# An antibody Fv against an SCP2 sterol-binding domain

The surface this binder covers is a largely hydrophobic patch of helices, bordered by a short strand, loops and exposed arginines. It belongs to an SCP2 sterol-binding domain-containing protein from a Thermoanaerobaculia bacterium. All structures and outcomes below are a structural model's predictions, plausible but untested by experiment.

Target sequence: MSADALFSSDWAAALERELAGDDDFRRHAGSWRASLLLVLEADDFHGIREERVLFLDLAHASGHAVRPALPGDDRAARVRVAGPAAAWLDVLGGGLDPSTALMSGRLRLERGSLFSLLPHLEAARRLFAAARRVGIGQSAATELP

Starting binder: VH: EVQLVESGGGLVQPGKSLKLSCEASGFDFSDSYMHWVRQAPGRGLESVAYIDLDEDDKKYADAVKGRFTVSRDNAKNLLFLQMNILKSEDTAMYYCARTDGHTTYWGQGTMVTVSS VL: DIQMTQSPSSLPASLGDRVTINCQASQDILFALNWYQQKPGKAPKLLIYYAKRLEDGVPSRFSGSGSGRDSSFTISSLESEDIGSYYCQQAYEAPLTFGPGTKLEIK

Backbone model:
């Protein structure tokens, strides 16, 4: 899984399309009324020259938004989680559970409280499962029927 | 440095009202979840009220539901607790507290005494 | 609301003792547990967060363990400055709730 595509505009769009057709995610995320910023820290080793911030709008049951963050989103989002490429790759690859990532500090909760996240861990796991089906590389997204 | 300064406490008769304030400094108040926590003399800590970043979500202890209202003014860095229909069991030190990811910061408290 | 219990309620101990305080939640709270120290007349001070992580500036003689419904707090070697009350607090859901406290006293 290549980290240089992680949280990119194309990756975000592919994930948004995948979630739109994911009934399992929709079922678990229906109770999760949140707007989130996911922050990928800068990492020259992985080709990430500056931080990338992904915005997720889960505030209602339909029309989930997944896109790169815009200036106003930082003020509007209720949750901000940040971490290095290695941590995000382990979570997205299924090798690191999101709760373990938070507890260990590999992913850090910079805005919000645990009660904004922990009751909704299953929705988060389903989000990352959808991301695994999309993959990191753009060739995977372009090969879909 | 994080500072939370409570004010508005005092002696009040049962059935009357009182409004507590908490002035915040040293952090981005609008990014913080805020709480009121009380401690009756010689007793433990009891959460009274919770408020999210923009007042969309509020929670109250059962003992104060319908009588107390938490609110905030993010432009002025102020948290409030409106206490109506006060009872003697509301006598306590009232703390303003903030959560910031993993940690909770506390003010010094303001004393409320409800006595006839 | 999540109910928290705590034992013992009062704990007399000698300097140098290993001291353990237990905390139980009414439901699974994962690692969402804090430990506070409160000195008489002072606001509570955070010692441990995420069940086991030390807050900055807290001496290494303090530690926490456990998860789910059962957690514990330990002082490895009691010092005179450790006198006070200790509270666990769940951070899994709002409103935050506290254990009833443990009063630690030097014999």
């Amino acid at each position: 899984m290549s980290a240089d595509a992680l949280f990119s505009s194309d990756w975000a769009a592919a994930l948004e399309r995948e979630l739109a057709g994911d009934d399992d995610f929709r079922r678990h995320a229906g109770s999760w009324r949140a707007s989130l910023l996911l922050v990928l820290e800068a990492d020259d080793f992985h080709g990430i020259r500056e931080e990338r911030v992904l915005f997720l709008d889960l505030a209602h049951a339909s029309g989930h938004a997944v896109r790169p963050a815009l200036p106003g989103d930082d003020r509007a989002a209720r949750v901000r989680v940040a971490g290095p490429a290695a941590a995000w790759l382990d979570v997205l690859g299924g090798g690191l559970d999101p709760s373990t990532a938070l507890m260990s500090g590999r992913l850090r909760l910079e805005r919000g409280s645990l009660f904004s996240l922990l009751p909704h861990l299953e929705a988060a796991r389903r989000l990352f499962a959808a991301a695994r089906r999309v993959g990191i590389g753009q060739s995977a997204a372009t090969e879909l029927p | 440095e994080v500072q939370l300064v409570e004010s508005g406490g005092g002696l009040v008769q049962p059935g009357k009202s009182l409004k507590l304030s908490c002035e915040a400094s040293g952090f981005d108040f609008s990014d913080s979840y805020m709480h009121w926590v009380r401690q009756a003399p010689g007793r433990g800590l009891e959460s009274v009220a919770y408020i999210d970043l923009d007042e969309d979500d509020k929670k109250y202890a059962d003992a104060v539901k319908g009588r107390f209202t938490v609110s905030r003014d993010n432009a002025k860095n102020l948290l409030f607790l409106q206490m109506n229909i006060l009872k003697s069991e509301d006598t306590a030190m009232y703390y303003c507290a903030r959560t910031d990811g993993h940690t909770t910061y506390w003010g010094q408290g303001t004393m409320v005494t409800v006595s006839s | 609301d999540i109910q928290m219990t705590q034992s013992p309620s009062s704990l007399p101990a000698s300097l140098g003792d290993r001291v353990t305080i237990n905390c139980q939640a009414s439901q699974d709270i994962l690692f969402a547990l804090n430990w506070y120290q409160q000195k008489p007349g002072k606001a509570p001070k955070l010692l441990i967060y995420y069940a086991k992580r030390l807050e900055d500036g807290v001496p290494s003689r303090f530690s926490g363990s456990g998860s789910g419904r059962d957690s514990s707090f330990t002082i490895s070697s009691l010092e005179s400055e450790d006198i006070g009350s200790y509270y666990c607090q769940q951070a899994y859901e709002a409103p935050l709730t506290f254990g009833p406290g443990t009063k630690l006293e030097i014999k």

Binder residues carry HC or LC, for heavy or light chain, and are numbered sequentially along each chain. Residues without a chain label belong to the target. At the start, the LC lies across L102, M103, L114 and L118, the HC meets R78 and the stretch from R111 to S116, and both chains touch F115. Each step makes one or more swaps in the running best, which is initially the starting binder.

## LC CDR2 and the two CDR3 loops

Step 1 is HC T99->F + LC R53->N. The threonine hydrogen-bonds to S113, and the arginine to the backbone of M103 and S104. Assuming the binder acquires both swaps, the complex is predicted to be far less stable. The model cannot place this variant reliably, so its contacts are unknown. A phenyl ring may crowd the threonine's small polar site, although the two swaps are not separated here. The starting binder remains the running best.

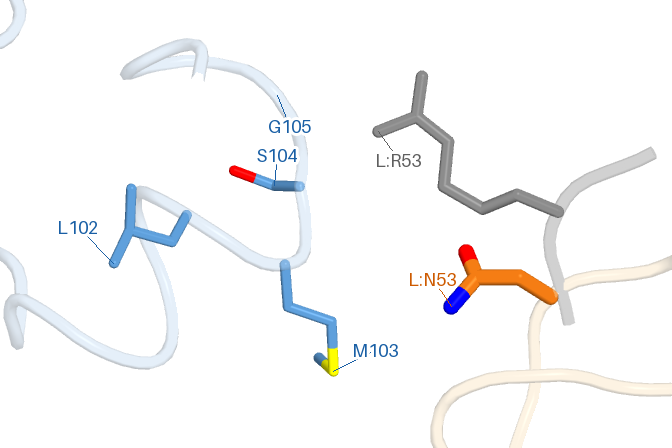
LC R53->N beside target L102, M103, S104 and G105, with the old side chain gray, the new one orange and target residues blue. Only one of the repeated predictions is pictured each time, with dashes for its possible hydrogen bonds; the description keeps to bonds found in a majority of the models.

Step 2 is LC Y50->R + LC A91->P + LC Y92->Q. LC Y50 rests against M103 and L114, LC A91 shares a backbone hydrogen bond with F115, and LC Y92 covers L118 and P119. Once these swaps are made, the binder is expected to grip the target far more loosely, and they are dropped. No dependable complex emerges. Arginine brings a charge to a hydrophobic surface, and proline restricts the backbone and lacks an amide hydrogen. Either could contribute, as could the glutamine.

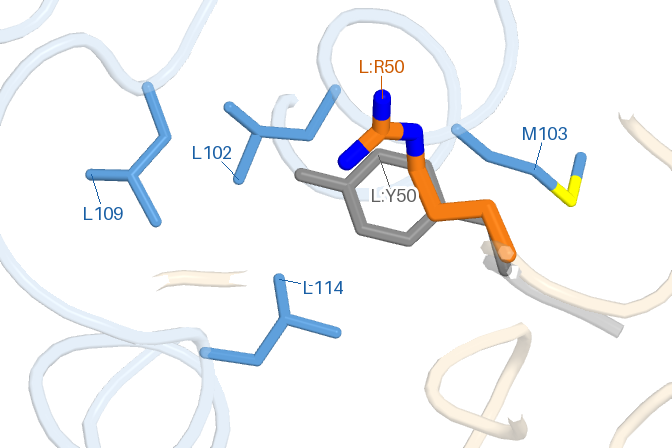
LC Y50->R near target L102, M103, L109 and L114, with the variant laid onto the earlier design's pose.

Step 3 is LC K52->I, at a CDR2 position with no lasting contact to the target. The predicted consequence for complex formation is a gain, and this variant becomes the running best. Isoleucine makes no lasting contact either, and the salt bridge from HC D31 to R111 disappears, so the contacts do not explain the result. Removing a charge near the hydrophobic patch is one possible reason.

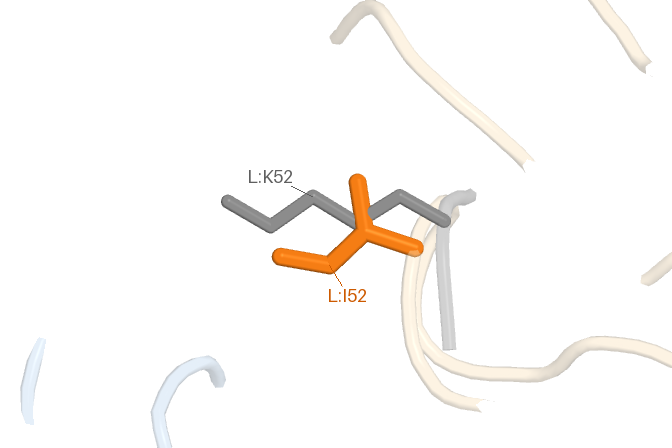
LC K52->I, with no target residue close enough to be drawn.

## The HC loops and the neighbouring LC contacts

Step 4 is HC L53->P + HC D100->N. The leucine leans on R78, while the aspartate only grazes E110, R111 and G112. This variant is predicted to bind about as tightly as the running best, and it is not carried forward. Proline keeps the contact with R78, asparagine hydrogen-bonds to the backbone of E110 and G112, and the HC D31 salt bridge returns. An amide can donate hydrogen bonds that a carboxylate cannot, but any benefit is either small or offset by the proline.

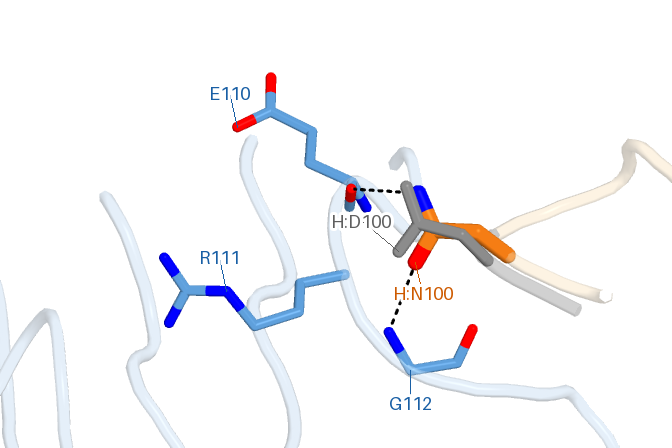
HC D100->N beside target E110, R111 and G112.

Step 5 is LC A32->S + LC Y92->F + LC L96->F. The alanine lightly brushes L114 and L118, the tyrosine lies over L118 and P119, and the leucine meets F115. Together the substitutions sharply reduce predicted affinity and are discarded. The variant's position on the target is uncertain. A larger ring at LC 96 may crowd F115, and a hydroxyl at LC 32 may sit poorly among leucines, but no swap can be singled out.

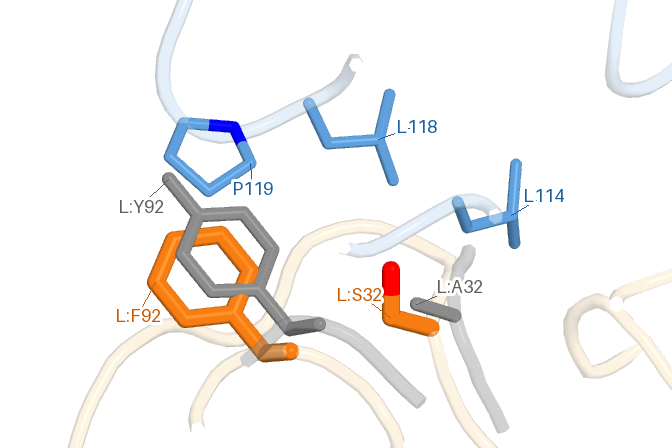
LC Y92->F and LC A32->S near target L114, L118 and P119, with the variant superimposed on the earlier pose.

Step 6 is HC D56->S + HC D100->N + LC R53->N. HC D56 has no stable contact, HC D100 skims E110, R111 and G112, and LC R53 now hydrogen-bonds to the backbone of S104. The variant is expected to gain affinity, and all three swaps join the running best.

HC N100 hydrogen-bonds to the backbone of G112, LC N53 does the same with M103, and HC S56 just reaches R78. Elsewhere, LC I52 settles against M103, HC D31 regains its salt bridge, and LC Y50 loses a contact with L102. Neutral amides seem to suit these exposed stretches of backbone, though the credit belongs to the group. Since LC N53 is tolerated here, HC T99->F becomes the likelier cause of the loss in step 1.

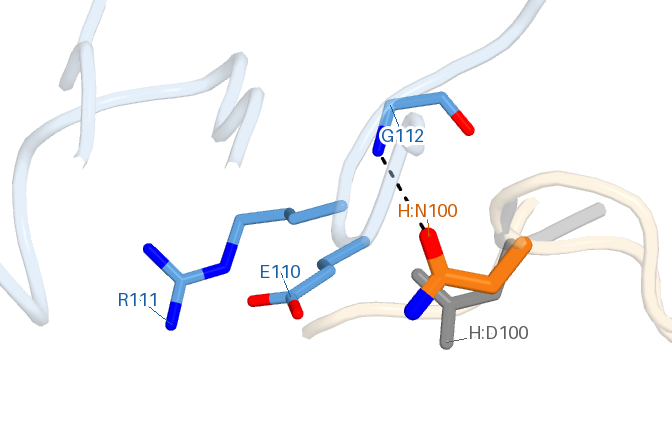
HC D100->N with target E110, R111 and G112.

## The helical patch and its polar border

Step 7 is HC N100->A + LC F31->V + LC N53->S. The asparagines hydrogen-bond to the backbone of G112 and M103, respectively, and the phenylalanine spans S99, L102, M103, L114 and L118. With these swaps, the modelled complex is much less stable, so the running best stands. The model finds no convincing arrangement. All three side chains shrink: alanine has no hydrogen-bonding group, serine has less reach, and valine probably cannot cover the patch as the ring does.

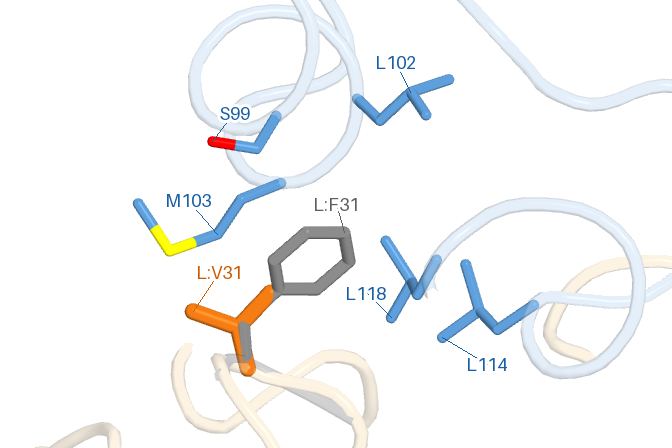
LC F31->V among target S99, L102, M103, L114 and L118, with the variant overlaid on the earlier pose.

Step 8 is HC D52->N + LC Y50->K. The aspartate forms a salt bridge with R78, and the tyrosine rests on L114. Once both swaps are made, the predicted grip is far looser, and neither is kept. The binder cannot be positioned with confidence. One swap removes the charge paired with R78, while the other puts a charge beside L114. This echoes the arginine at LC 50 in step 2, though neither positive residue is tested alone.

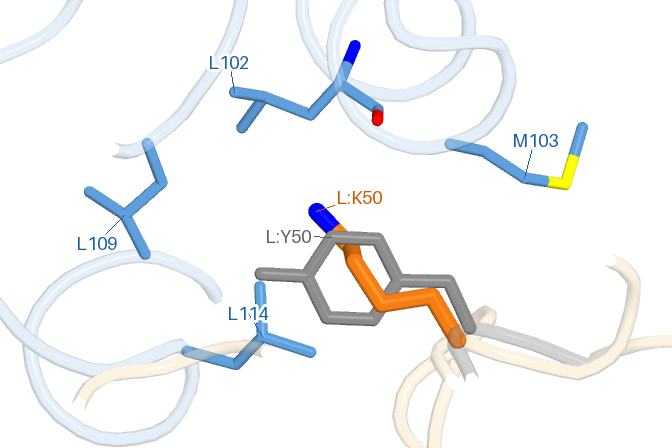
LC Y50->K near target L102, M103, L109 and L114, with the variant placed on the earlier pose.

Step 9 is HC S56->D + HC N100->D + LC I52->A. The serine grazes R78, the asparagine bonds to the backbone of G112, and the isoleucine touches M103. The computed effect on complex formation is a large loss, and the running best is unchanged.

HC D56 does form a salt bridge with R78. However, HC D100 only brushes G112, LC A52 makes no lasting contact, and HC Y33 loses its contact with S113. An exposed salt bridge often adds little, because both charges are already well solvated. Here it apparently cannot make up for the lost hydrogen bond and hydrophobic contact.

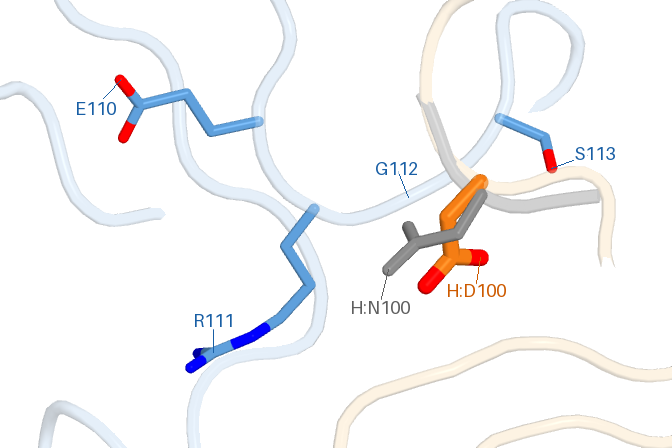
HC N100->D beside target E110, R111, G112 and S113.

## LC CDR3 and the surrounding loops

Step 10 is LC A91->Y, where the alanine lies in light contact with L114 and F115. This variant is predicted to bind far less tightly than the running best and is set aside. It yields no trustworthy complex. A light contact need not mean spare room, and a wide, rigid ring probably does not fit this close to the target.

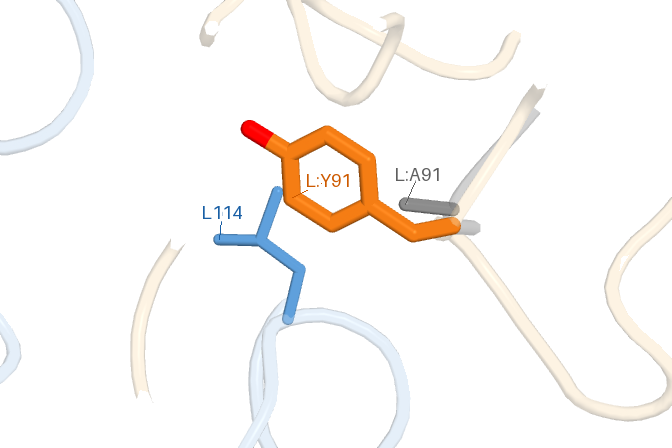
LC A91->Y beside target L114, with the variant laid onto the earlier pose.

Step 11 is HC D52->P, replacing an aspartate that forms a salt bridge with R78. The substitution greatly reduces predicted affinity and is not kept. The model again leaves the binder's placement unresolved. This single swap shows that the position is sensitive, and losing the charge would also fit step 8. Proline may additionally distort HC CDR2, so the salt bridge need not be the whole explanation.

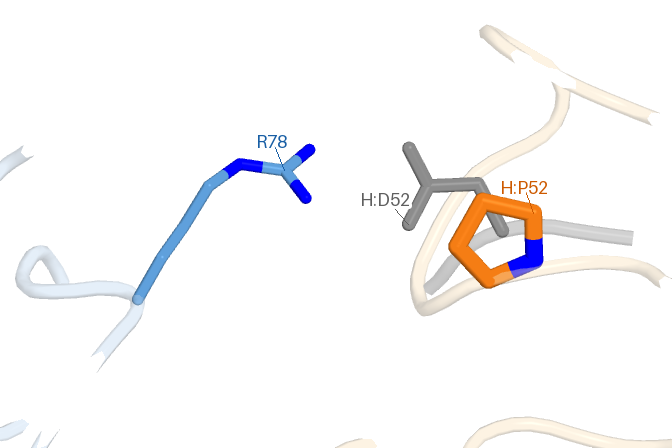
HC D52->P beside target R78, with the variant superimposed on the earlier pose.

Step 12 is HC G101->A + LC F31->I. The glycine shares a backbone hydrogen bond with G112, and the phenylalanine covers S99, L102, M103, L114 and L118. The variant is expected to lose a great deal of affinity, and the running best stays. No reliable contacts can be read from it. Even a methyl group may obstruct the close approach of two backbones. Isoleucine, like valine in step 7, may also be a poor substitute for a broad ring, though neither is tried alone.

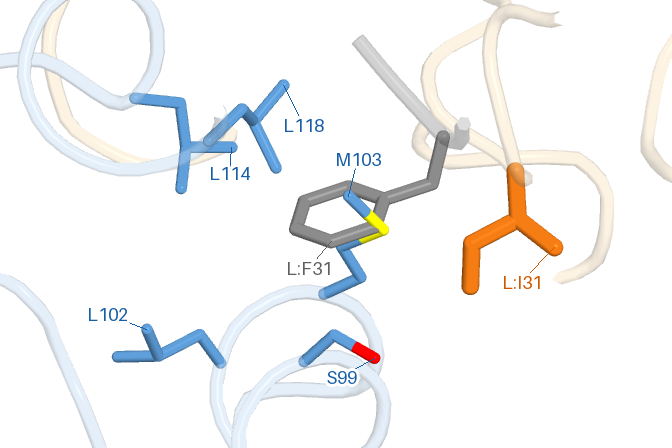
LC F31->I among target S99, L102, M103, L114 and L118.

Step 13 is LC Y92->T, replacing the ring that lies over L118 and P119. With this swap, the complex is predicted to be about as stable as before, and the running best keeps its tyrosine. Threonine makes only glancing contact with F115 and L118. The ring therefore seems dispensable, which points suspicion toward the other swaps in steps 2 and 5.

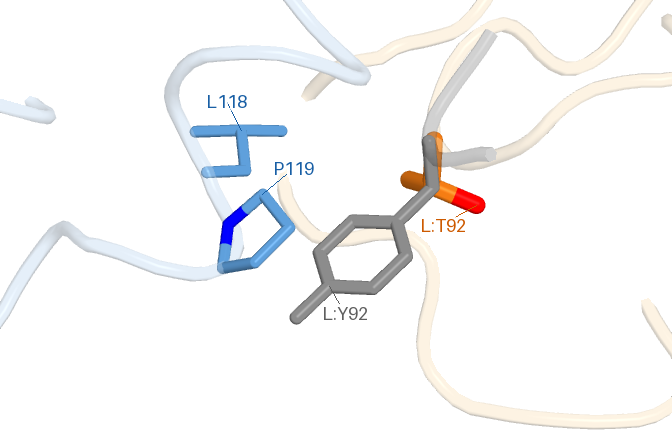
LC Y92->T beside target L118 and P119.

Step 14 is LC A91->E + LC A94->V. The first alanine brushes L114 and F115, and the second brushes F115. Once the pair is in place, the binder is predicted to grip the target more tightly, and it becomes the running best.

LC E91 presses against L114 and shares a backbone hydrogen bond with F115, while LC V94 rests against F115. LC A32 also closes onto L114, although HC D54 loses its salt bridge with R78. Glutamate forms no salt bridge with the target, so its flexible carbon chain may be what fits where tyrosine seemingly cannot. Valine adds a little hydrophobic bulk, and the share of each swap is unknown.

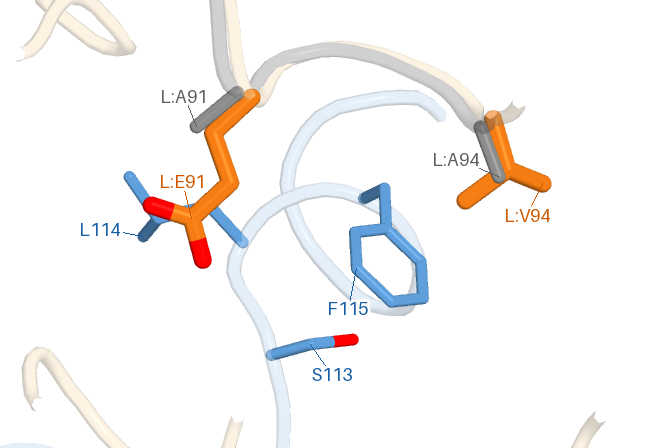
LC A91->E and LC A94->V beside target S113, L114 and F115.

## The whole interface

The design from step 14 is the best overall. It carries HC D56->S + HC D100->N + LC K52->I + LC R53->N + LC A91->E + LC A94->V. Its interface is modelled with confidence, and it is predicted to bind far better than the starting binder.

Final binder: VH: EVQLVESGGGLVQPGKSLKLSCEASGFDFSDSYMHWVRQAPGRGLESVAYIDLDESDKKYADAVKGRFTVSRDNAKNLLFLQMNILKSEDTAMYYCARTNGHTTYWGQGTMVTVSS VL: DIQMTQSPSSLPASLGDRVTINCQASQDILFALNWYQQKPGKAPKLLIYYAINLEDGVPSRFSGSGSGRDSSFTISSLESEDIGSYYCQQEYEVPLTFGPGTKLEIK

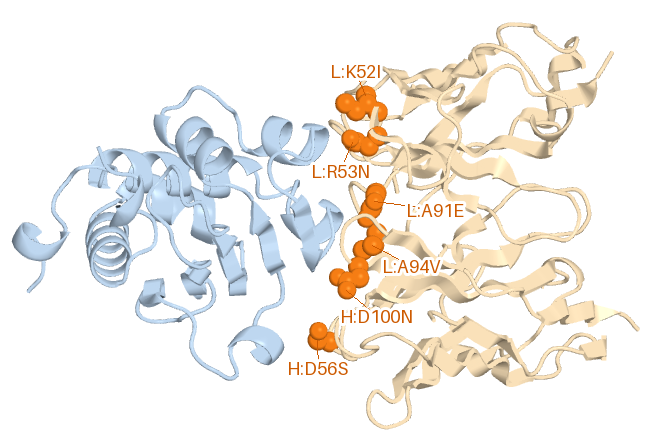
The final complex, with the target pale blue, the binder pale orange and side chains that differ from the start as orange spheres.

The predictions favor close hydrophobic cover of the target's helices. That means keeping aromatic rings at LC 31 and LC 50, with isoleucine at LC 52 beside M103. F115 is enclosed by HC Y33, HC H35, HC Y50, LC V94 and LC L96. LC 91 accepts a flexible glutamate next to L114, while LC 92 tolerates a smaller side chain.

Along the polar border, the predictions favor asparagines at HC 100 and LC 53 for the target's backbone, glycine at HC 101 against G112, and aspartate at HC 52 facing R78. Salt bridges from HC 31, HC 54 and HC 56 appear less decisive.

The clearest swaps to avoid are tyrosine at LC 91 and proline at HC 52, each costly alone in the model. Evidence from combined swaps also argues against large rings at HC 99 or LC 96, positive charge at LC 50, and smaller branched side chains at LC 31.